User: The target is a TetR family bacterial regulatory protein from Roseovarius.

Target sequence: MARPALIEDDELLSKLSQTFRETGYEAASVAALASAAGLQKASLYHRFPGGKEQMARDVLTAAEIWLTENVIAALKADGTPRQRLAGMADALNVFYSGGKLSCLLNVLSTDFGKVGPFTEQLRGLMQSLISAIAATLEDAGLESDEAQAKAEQRVSELQGSLIVSRVLETTAPFEQCLNRMKEVPCG

Starting minibinder: MFTEEEKERQAAKIIAFAAEQRRRYERRRRRRRGGDAEAEAHDARMLAMPIRYAAFQIRLLYR

Predicted starting complex, target first:
């Protein structure tokens, strides 16, 4: 393992991410972020001189790496398309805490047509996930346009299931979404 | 919130996920045949992150 400071940084970013996903970006105060991390505000600013925006950018970058190494990598792994889709679903289950955590991409996004500090990074990550799912569906026999449309549908369902699960206070919609994601469409 | 049975099922899924990430790391090491310390260090860091996140998720599940 790396030195304790590296381990602490990963856990720190996870705690900040959880706070952003629970309250939203705008509502997350530095005081709340410090409390969640178990740090004084001064200590938090020492680690993140750029403040809340830097914290959010670092959290998003860590999430991007995590999704690339655990979700996209599963879609590109050895095995059948069904096995690769199952690997993605298993990673998403861990990433979203069984359906209890909001999507960070949603929490950090801005209104349609508005450019925020994270807009380009979020676009790239979303496009990468959709493309990797589409490529896996193409390997399963779907035509390119259909694979793209189905990949977009699955990402849309994932986002919707997290919202519905949160509003209804049950993870069943998210769990069913993941079960459907493991399936190869007939084609 | 999760019932106790639901927590156990989710914990089992998290543990299985971590085990699969370790297997992927081991397969990459064997294919590399050694001799590239930087690539091995990178792979180890990339394995450590999902393992630590899995541990964080277990703690969150039983808080």
């Amino acid at each position: 393992m790396a030195r304790p400071a590296l381990i602490e940084d990963d856990e720190l970013l996870s705690k900040l991410s959880q706070t952003f996903r629970e309250t939203g970006y705008e509502a997350a105060s530095v005081a709340a972020l410090a409390s969640a991390a178990g740090l004084q505000k001064a200590s938090l600013y020492h680690r993140f001189p750029g403040g809340k925006e830097q914290m959010a950018r670092d959290v998003l970058t860590a999430a991007e790496i995590w999704l690339t190494e655990n979700v996209i990598a599963a879609l590109k792994a050895d095995g059948t398309p069904r096995q690769r889709l199952a690997g993605m679903a298993d990673a998403l289950n861990v990433f979203y805490s069984g359906g209890k955590l909001s999507c960070l991409l949603n929490v950090l996004s801005t209104d349609f047509g508005k450019v925020g500090p994270f807009t380009e990074q979020l676009r790239g990550l979303m496009q990468s996930l959709i493309s990797a799912i589409a490529a896996t569906l193409e390997d399963a026999g779907l035509e390119s346009d259909e694979a793209q449309a189905k990949a977009e549908q699955r990402v849309s369902e994932l986002q919707g299931s997290l919202i519905v699960s949160r509003v209804l206070e049950t993870t069943a919609p998210f769990e069913q979404c993941l079960n459907r994601m493991k399936e190869v469409p007939c084609g | 919130m999760f019932t106790e049975e639901e927590k156990e099922r989710q914990a089992a899924k998290i543990i299985a996920f971590a085990a699969e990430q370790r297997r992927r790391y081991e397969r990459r090491r064997r294919r590399r045949r050694g001799g590239d310390a930087e690539a091995e260090a990178h792979d180890a860091r990339m394995l450590a992150m999902p393992i630590r996140y899995a541990a964080f998720q277990i703690r969150l599940l039983y808080r």

Reply: All structures here, and all verdicts on whether binding rises, falls or holds, are computed rather than measured.

User: Would Gln10Asn with Ala48Trp make the binder hold the target any differently?

Reply: Yes, more weakly, by prediction. The shorter Asn10 trades a hydrogen bond to target Asn93 for bonds to the backbone of target Ser97 and Gly98. Binder position 48 makes no lasting contact either way, and neither mutation can be blamed alone.

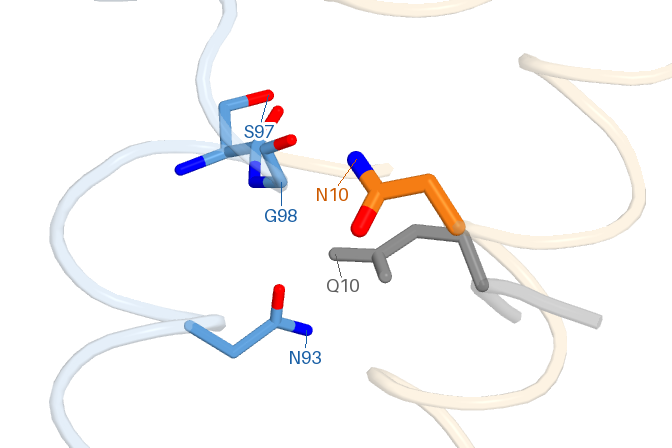
Gln10Asn near target Asn93, Ser97 and Gly98, with the old side chain gray, the new one orange and target residues blue. Each close-up shows one of several predicted models, with close polar atoms joined by dashes; the text follows the consensus of the predictions, so the two can differ.

User: Is Tyr53Asp an upgrade?

Reply: No, a large predicted downgrade. Tyr53, on the binder's second helix, rests against target Trp66, Val94 and Phe95 and hydrogen-bonds to the Phe95 backbone. With aspartate, the binder cannot be placed reliably. A small, charged side chain probably suits this hydrophobic patch poorly.

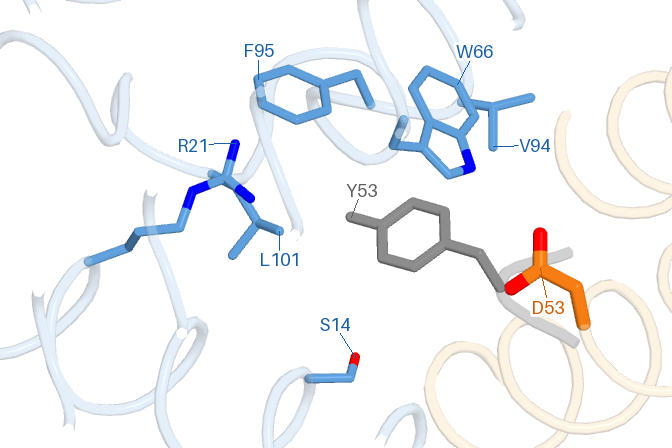
Tyr53Asp beside target Trp66, Val94 and Phe95.

User: Pro50Tyr with Tyr53Asp would impair recognition of the target. True?

Reply: True, predicted recognition is severely impaired. In the starting binder, Pro50 touches target Asn70 and Tyr53 covers the hydrophobic patch. This variant has no dependable binding arrangement, so a ring at 50 does not rescue Asp53.

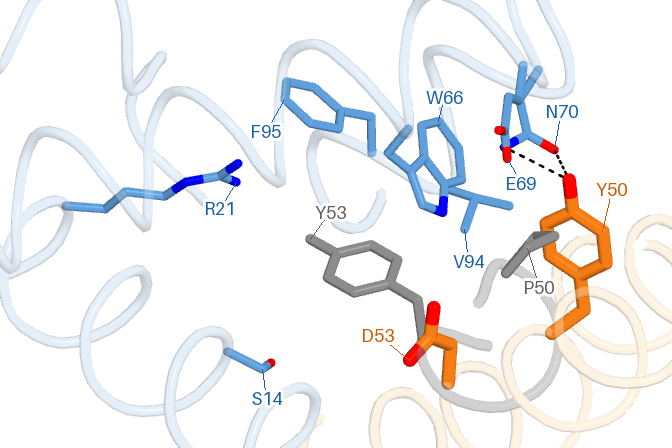
Pro50Tyr and Tyr53Asp near target Trp66, Asn70, Val94 and Phe95.

User: Would Lys13Ser with Phe56Lys change binding?

Reply: Yes, it is predicted to be far weaker. Binder Lys13 only grazes target Asn93, while Phe56 lies against target Ser14 and Lys15. The variant's placement is uncertain. A lysine facing target Lys15 may be repelled, though the serine could also contribute.

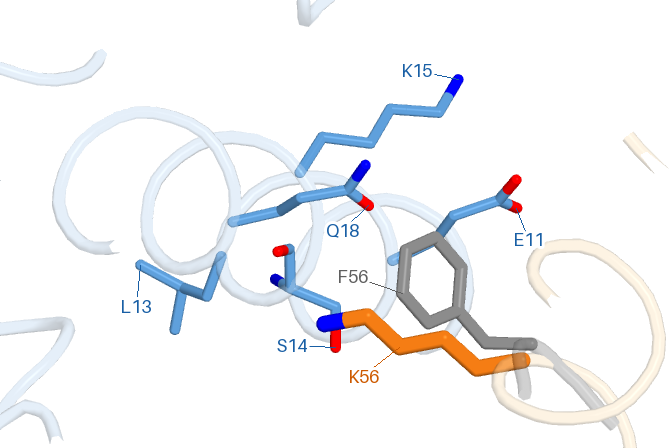
Phe56Lys, overlaid on the earlier design's pose, near target Ser14, Lys15 and Gln18.

User: Is Lys13Arg an upgrade?

Reply: No, a predicted downgrade. Arginine keeps the positive charge on the binder's first helix, yet no trustworthy complex emerges. The lysine's faint contact with target Asn93 does not explain this.

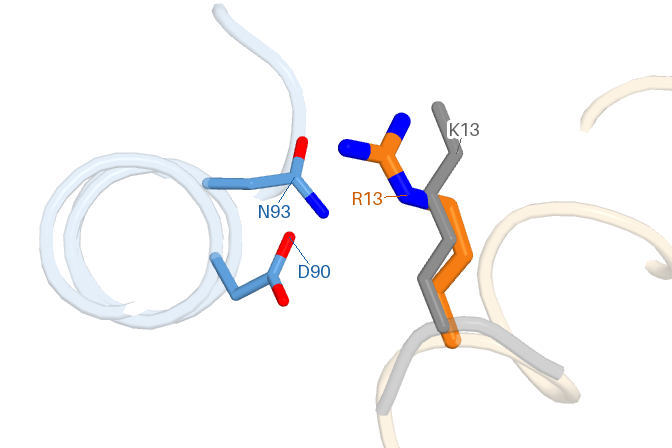
Lys13Arg near target Asp90 and Asn93.

User: Phe2Leu with Lys13Tyr would impair recognition. True?

Reply: True, and badly, according to the prediction. Phe2, in the binder's opening loop, leans on target Lys100 and Thr171, while Lys13 hardly reaches target Asn93. The new contacts cannot be assigned with confidence. Losing one ring or adding the other could be responsible.

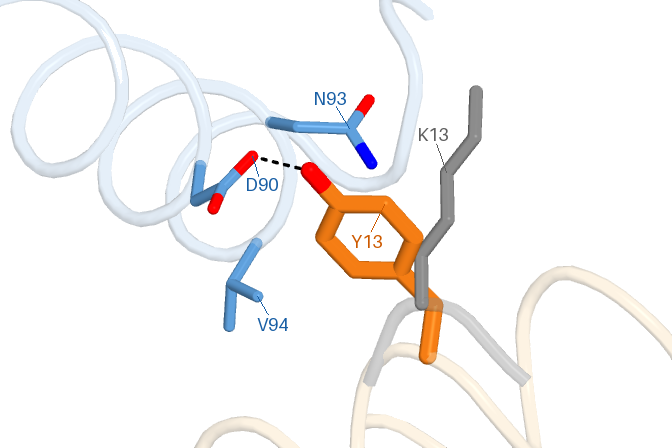
Lys13Tyr near target Asp90, Asn93 and Val94.

User: Would a Tyr53Phe variant bind any differently from the starting design?

Reply: Yes, more strongly in the prediction, making it the current lead. Removing the hydroxyl costs the hydrogen bond to target Phe95, and packing there lapses, but the ring stays on target Trp66 and Val94. The patch may prefer a wholly nonpolar ring.

The binder also shifts. Its Met1 backbone bonds to target Glu169, and its Phe2 reaches target Gly99 and Glu169. Losses include the salt bridge from binder Arg31 to target Asp78.

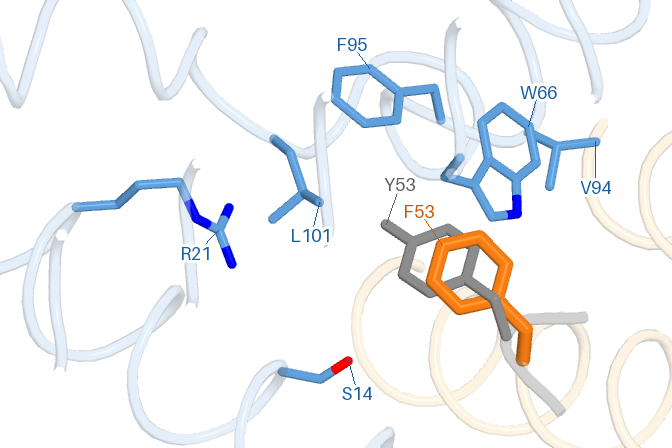
Tyr53Phe beside target Trp66, Val94 and Phe95.

User: Is adding Met49Ile and Arg52Met an upgrade?

Reply: No, a steep computed downgrade. Binder position 49 makes only glancing contacts before and after. Arg52 has a salt bridge to target Asp10, whereas Met52 merely rests against target Glu11. Losing that charge pair is a plausible cause, though the bond from binder Gln21 to target Asn70 also disappears.

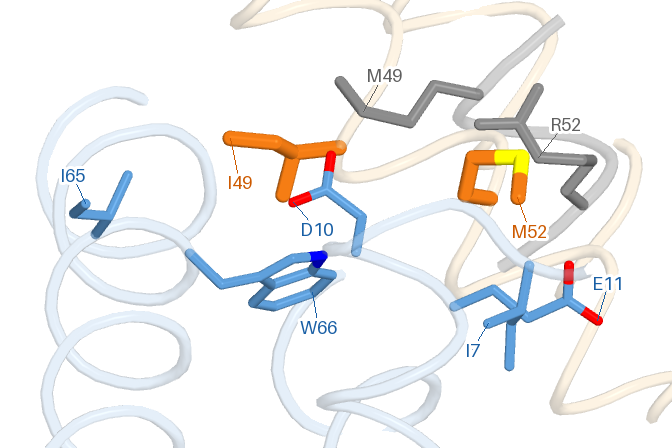
Met49Ile and Arg52Met near target Asp10, Glu11, Ile65 and Trp66.

User: Met46Lys with Pro50Met would impair recognition. True?

Reply: Not true; predicted recognition improves, and this becomes the current lead. Binder Pro50 has no stable contact in the previous lead, while Met50 reaches target Trp66. Position 46 goes from brushing target Ile7 to brushing Glu69, and binder Arg9 and Gln10 gain hydrogen bonds to target Thr171 and Glu175, respectively. Extra packing and removing a proline from a helix may both help, but the two mutations are not separated.

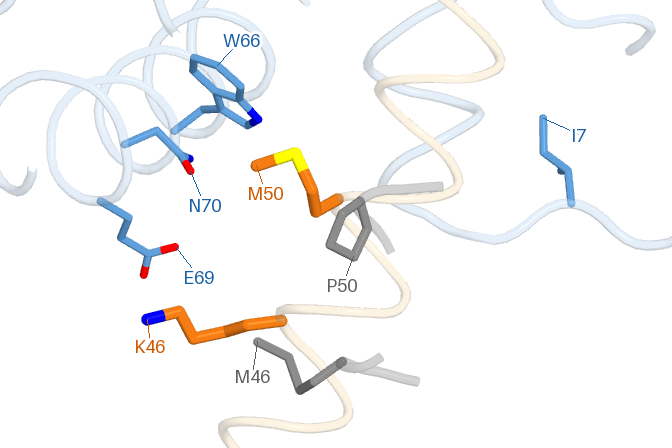
Met46Lys and Pro50Met near target Ile7, Trp66, Glu69 and Asn70.

User: Would Ile14Tyr with Lys46Glu alter binding relative to the current lead?

Reply: Yes, modelled binding is much weaker. Tyr14 keeps the isoleucine's contact with target Val94 and adds hydrogen bonds to the backbone of target Ser97 and Gly98. However, Glu46 puts a negative charge beside target Glu69, and the binder's opening loop loses target Gly99 and Glu169. Repulsion, the tyrosine's bulk or both may outweigh the new bonds.

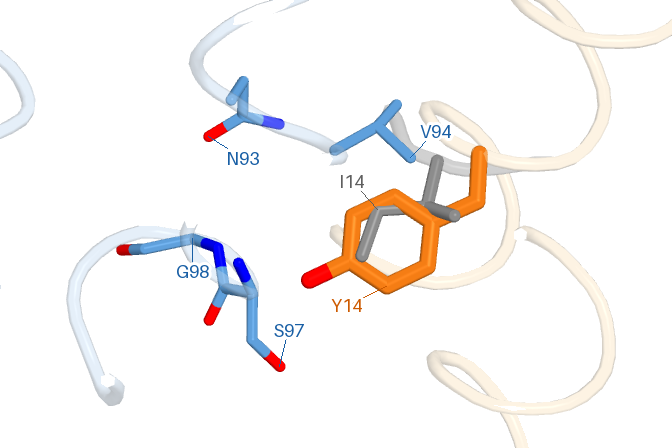
Ile14Tyr near target Val94, Ser97 and Gly98.

User: Is Phe53Leu with Leu60Phe an upgrade?

Reply: No, a major downgrade is predicted. In the current lead, Phe53 touches target Trp66, Val94 and Phe95, but leucine reaches only Trp66. Phe60 retains target Gln18 and Leu101 while losing Ser97 and a backbone hydrogen bond to Lys100. Poorer coverage of the hydrophobic patch probably contributes, especially as binder Met50 also leaves target Trp66.

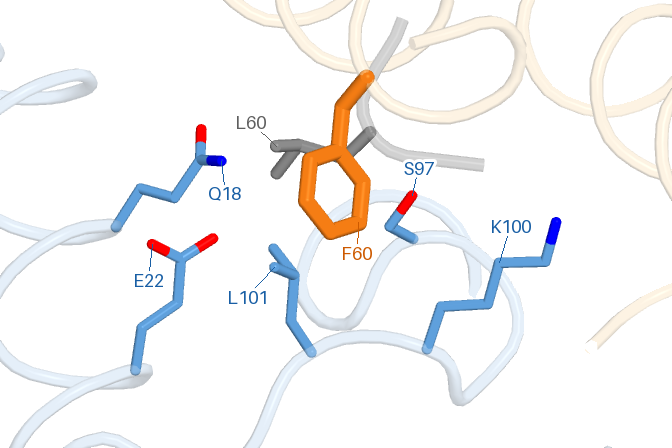
Leu60Phe near target Gln18, Ser97, Lys100 and Leu101.

User: Phe53Leu with Arg63Leu would impair recognition. True?

Reply: True, computed recognition falls sharply. The binder loses both its ring at 53 and the terminal arginine that hydrogen-bonds to target Gln18. Either loss could matter, and the complex is too uncertain to show what the leucines touch.

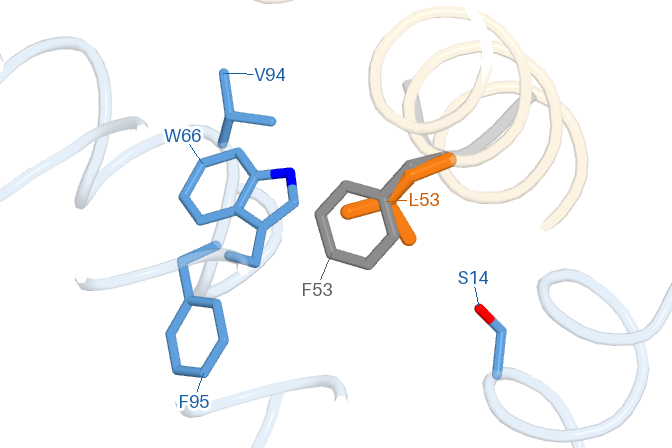
Phe53Leu near target Ser14, Trp66, Val94 and Phe95.

User: Would Arg29Lys with Met49Glu make any difference to binding?

Reply: Yes, it is predicted to be stronger, and both mutations join the current lead. Binder position 29 has no persistent contact either way. Glu49 lies against target Asp10 as the methionine does, and those like charges do not explain the gain. The benefit may be indirect, since binder Lys46 now forms a salt bridge with target Glu69.

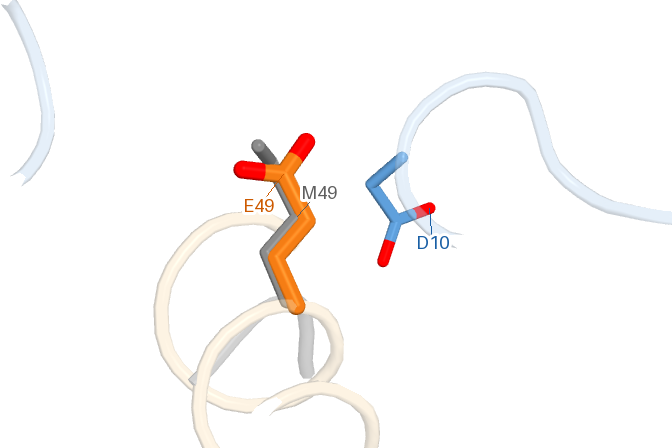
Met49Glu beside target Asp10.

User: Is Met1Val with Phe56Leu an upgrade?

Reply: No, more of a predicted sidegrade, so the current lead stays. Val1 keeps the bond to target Glu169, which uses the binder's backbone. Phe56 spans target Ser14, Lys15 and Gln18, whereas leucine just skims Ser14. That ring's packing therefore seems less important than it looks.

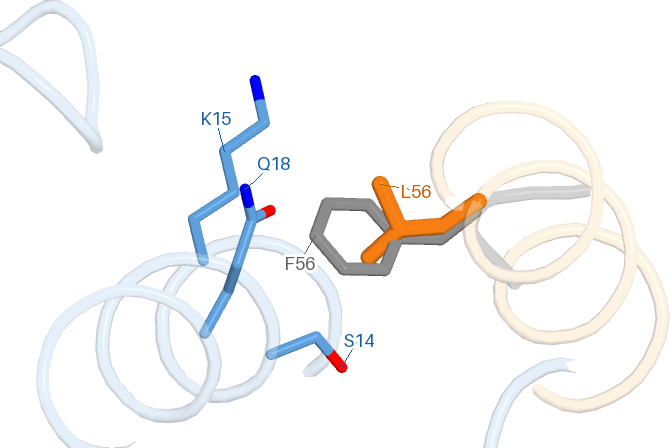
Phe56Leu near target Ser14, Lys15 and Gln18.

User: Glu6Lys with Leu60Phe would impair recognition. True?

Reply: True, recognition is expected to suffer. Binder Glu6 hydrogen-bonds to target Thr170 and the Thr171 backbone; lysine instead forms a salt bridge with target Glu175. Phe60 keeps target Leu101 but exchanges Gln18 for Ser97 and Lys100. The binder shifts, and its opening loop loses target Gly99 and Glu169. The new contacts apparently do not compensate.

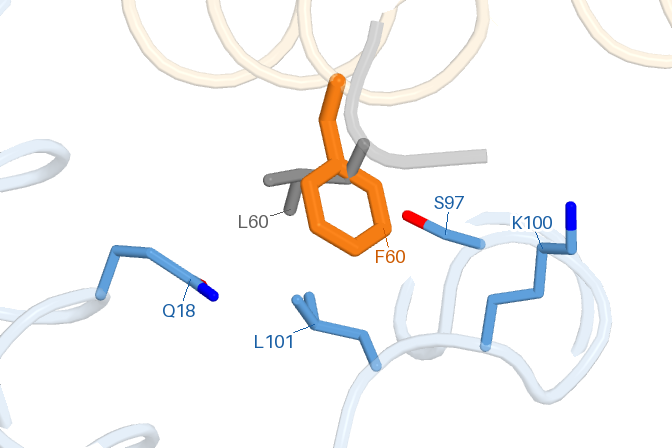
Leu60Phe among target Gln18, Ser97, Lys100 and Leu101.

User: Would a variant with Phe53Ile and Leu60Arg bind any differently?

Reply: Yes, far more weakly, by prediction. Ile53 gives up the ring's packing on target Trp66, Val94 and Phe95, only grazing Ser14 and Trp66. Arg60 stays on target Leu101, replaces packing on Gln18 with a hydrogen bond, and bonds through its backbone to Lys100. An underfilled hydrophobic patch is the likelier cause, though neither mutation is tested alone.

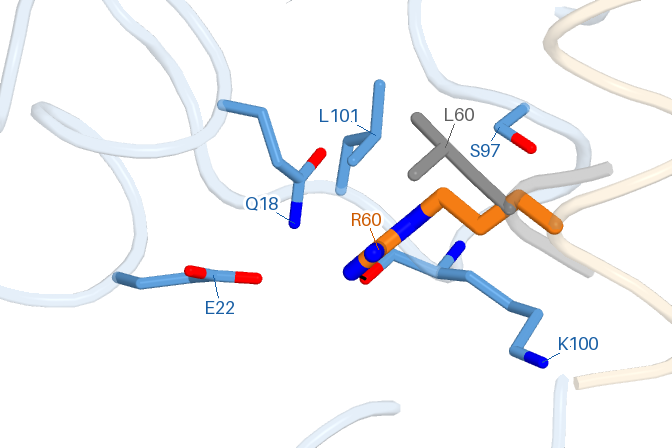
Leu60Arg near target Gln18, Lys100 and Leu101.

User: Which design comes out best?

Reply: The current lead, carrying Arg29Lys, Met46Lys, Met49Glu, Pro50Met and Tyr53Phe. It is predicted to bind far better than the start, with a confidently modelled interface.

Final sequence: MFTEEEKERQAAKIIAFAAEQRRRYERRKRRRRGGDAEAEAHDARKLAEMIRFAAFQIRLLYR

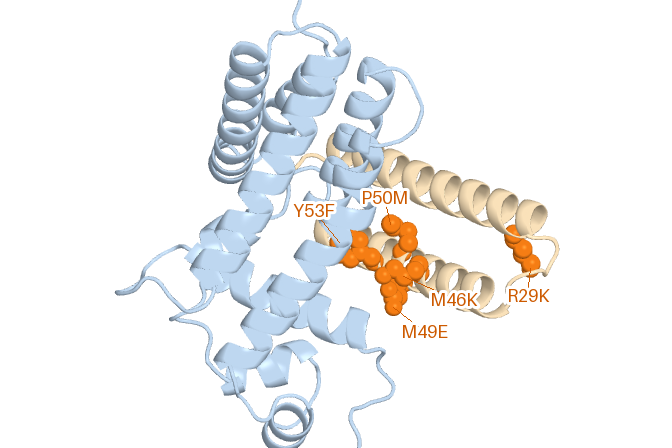
The whole final complex, with the target pale blue, the binder pale orange and side chains that differ from the start as orange spheres.

User: What does this target want from a binder?

Reply: The predictions favor phenylalanine at binder position 53, against target Trp66, Val94 and Phe95, with binder Ile14, Phe17 and Met50 adding hydrophobic packing. Around that patch they favor complementary charges: binder Arg52, Lys46 and Arg63 pair with target Asp10, Glu69 and Glu22, respectively, and binder Arg9 and Lys13 with target Glu175. Binder Met1, Phe2 and Glu6 hold the target stretch from Glu169 to Thr171, while binder position 56 appears to accept leucine as well as phenylalanine.

Single mutations argue against aspartate at 53 and arginine at 13. With less certainty, paired mutations argue against leucine or isoleucine at 53, phenylalanine at 60, removing Arg52, and placing glutamate at 46 or lysine at 56 opposite a like charge.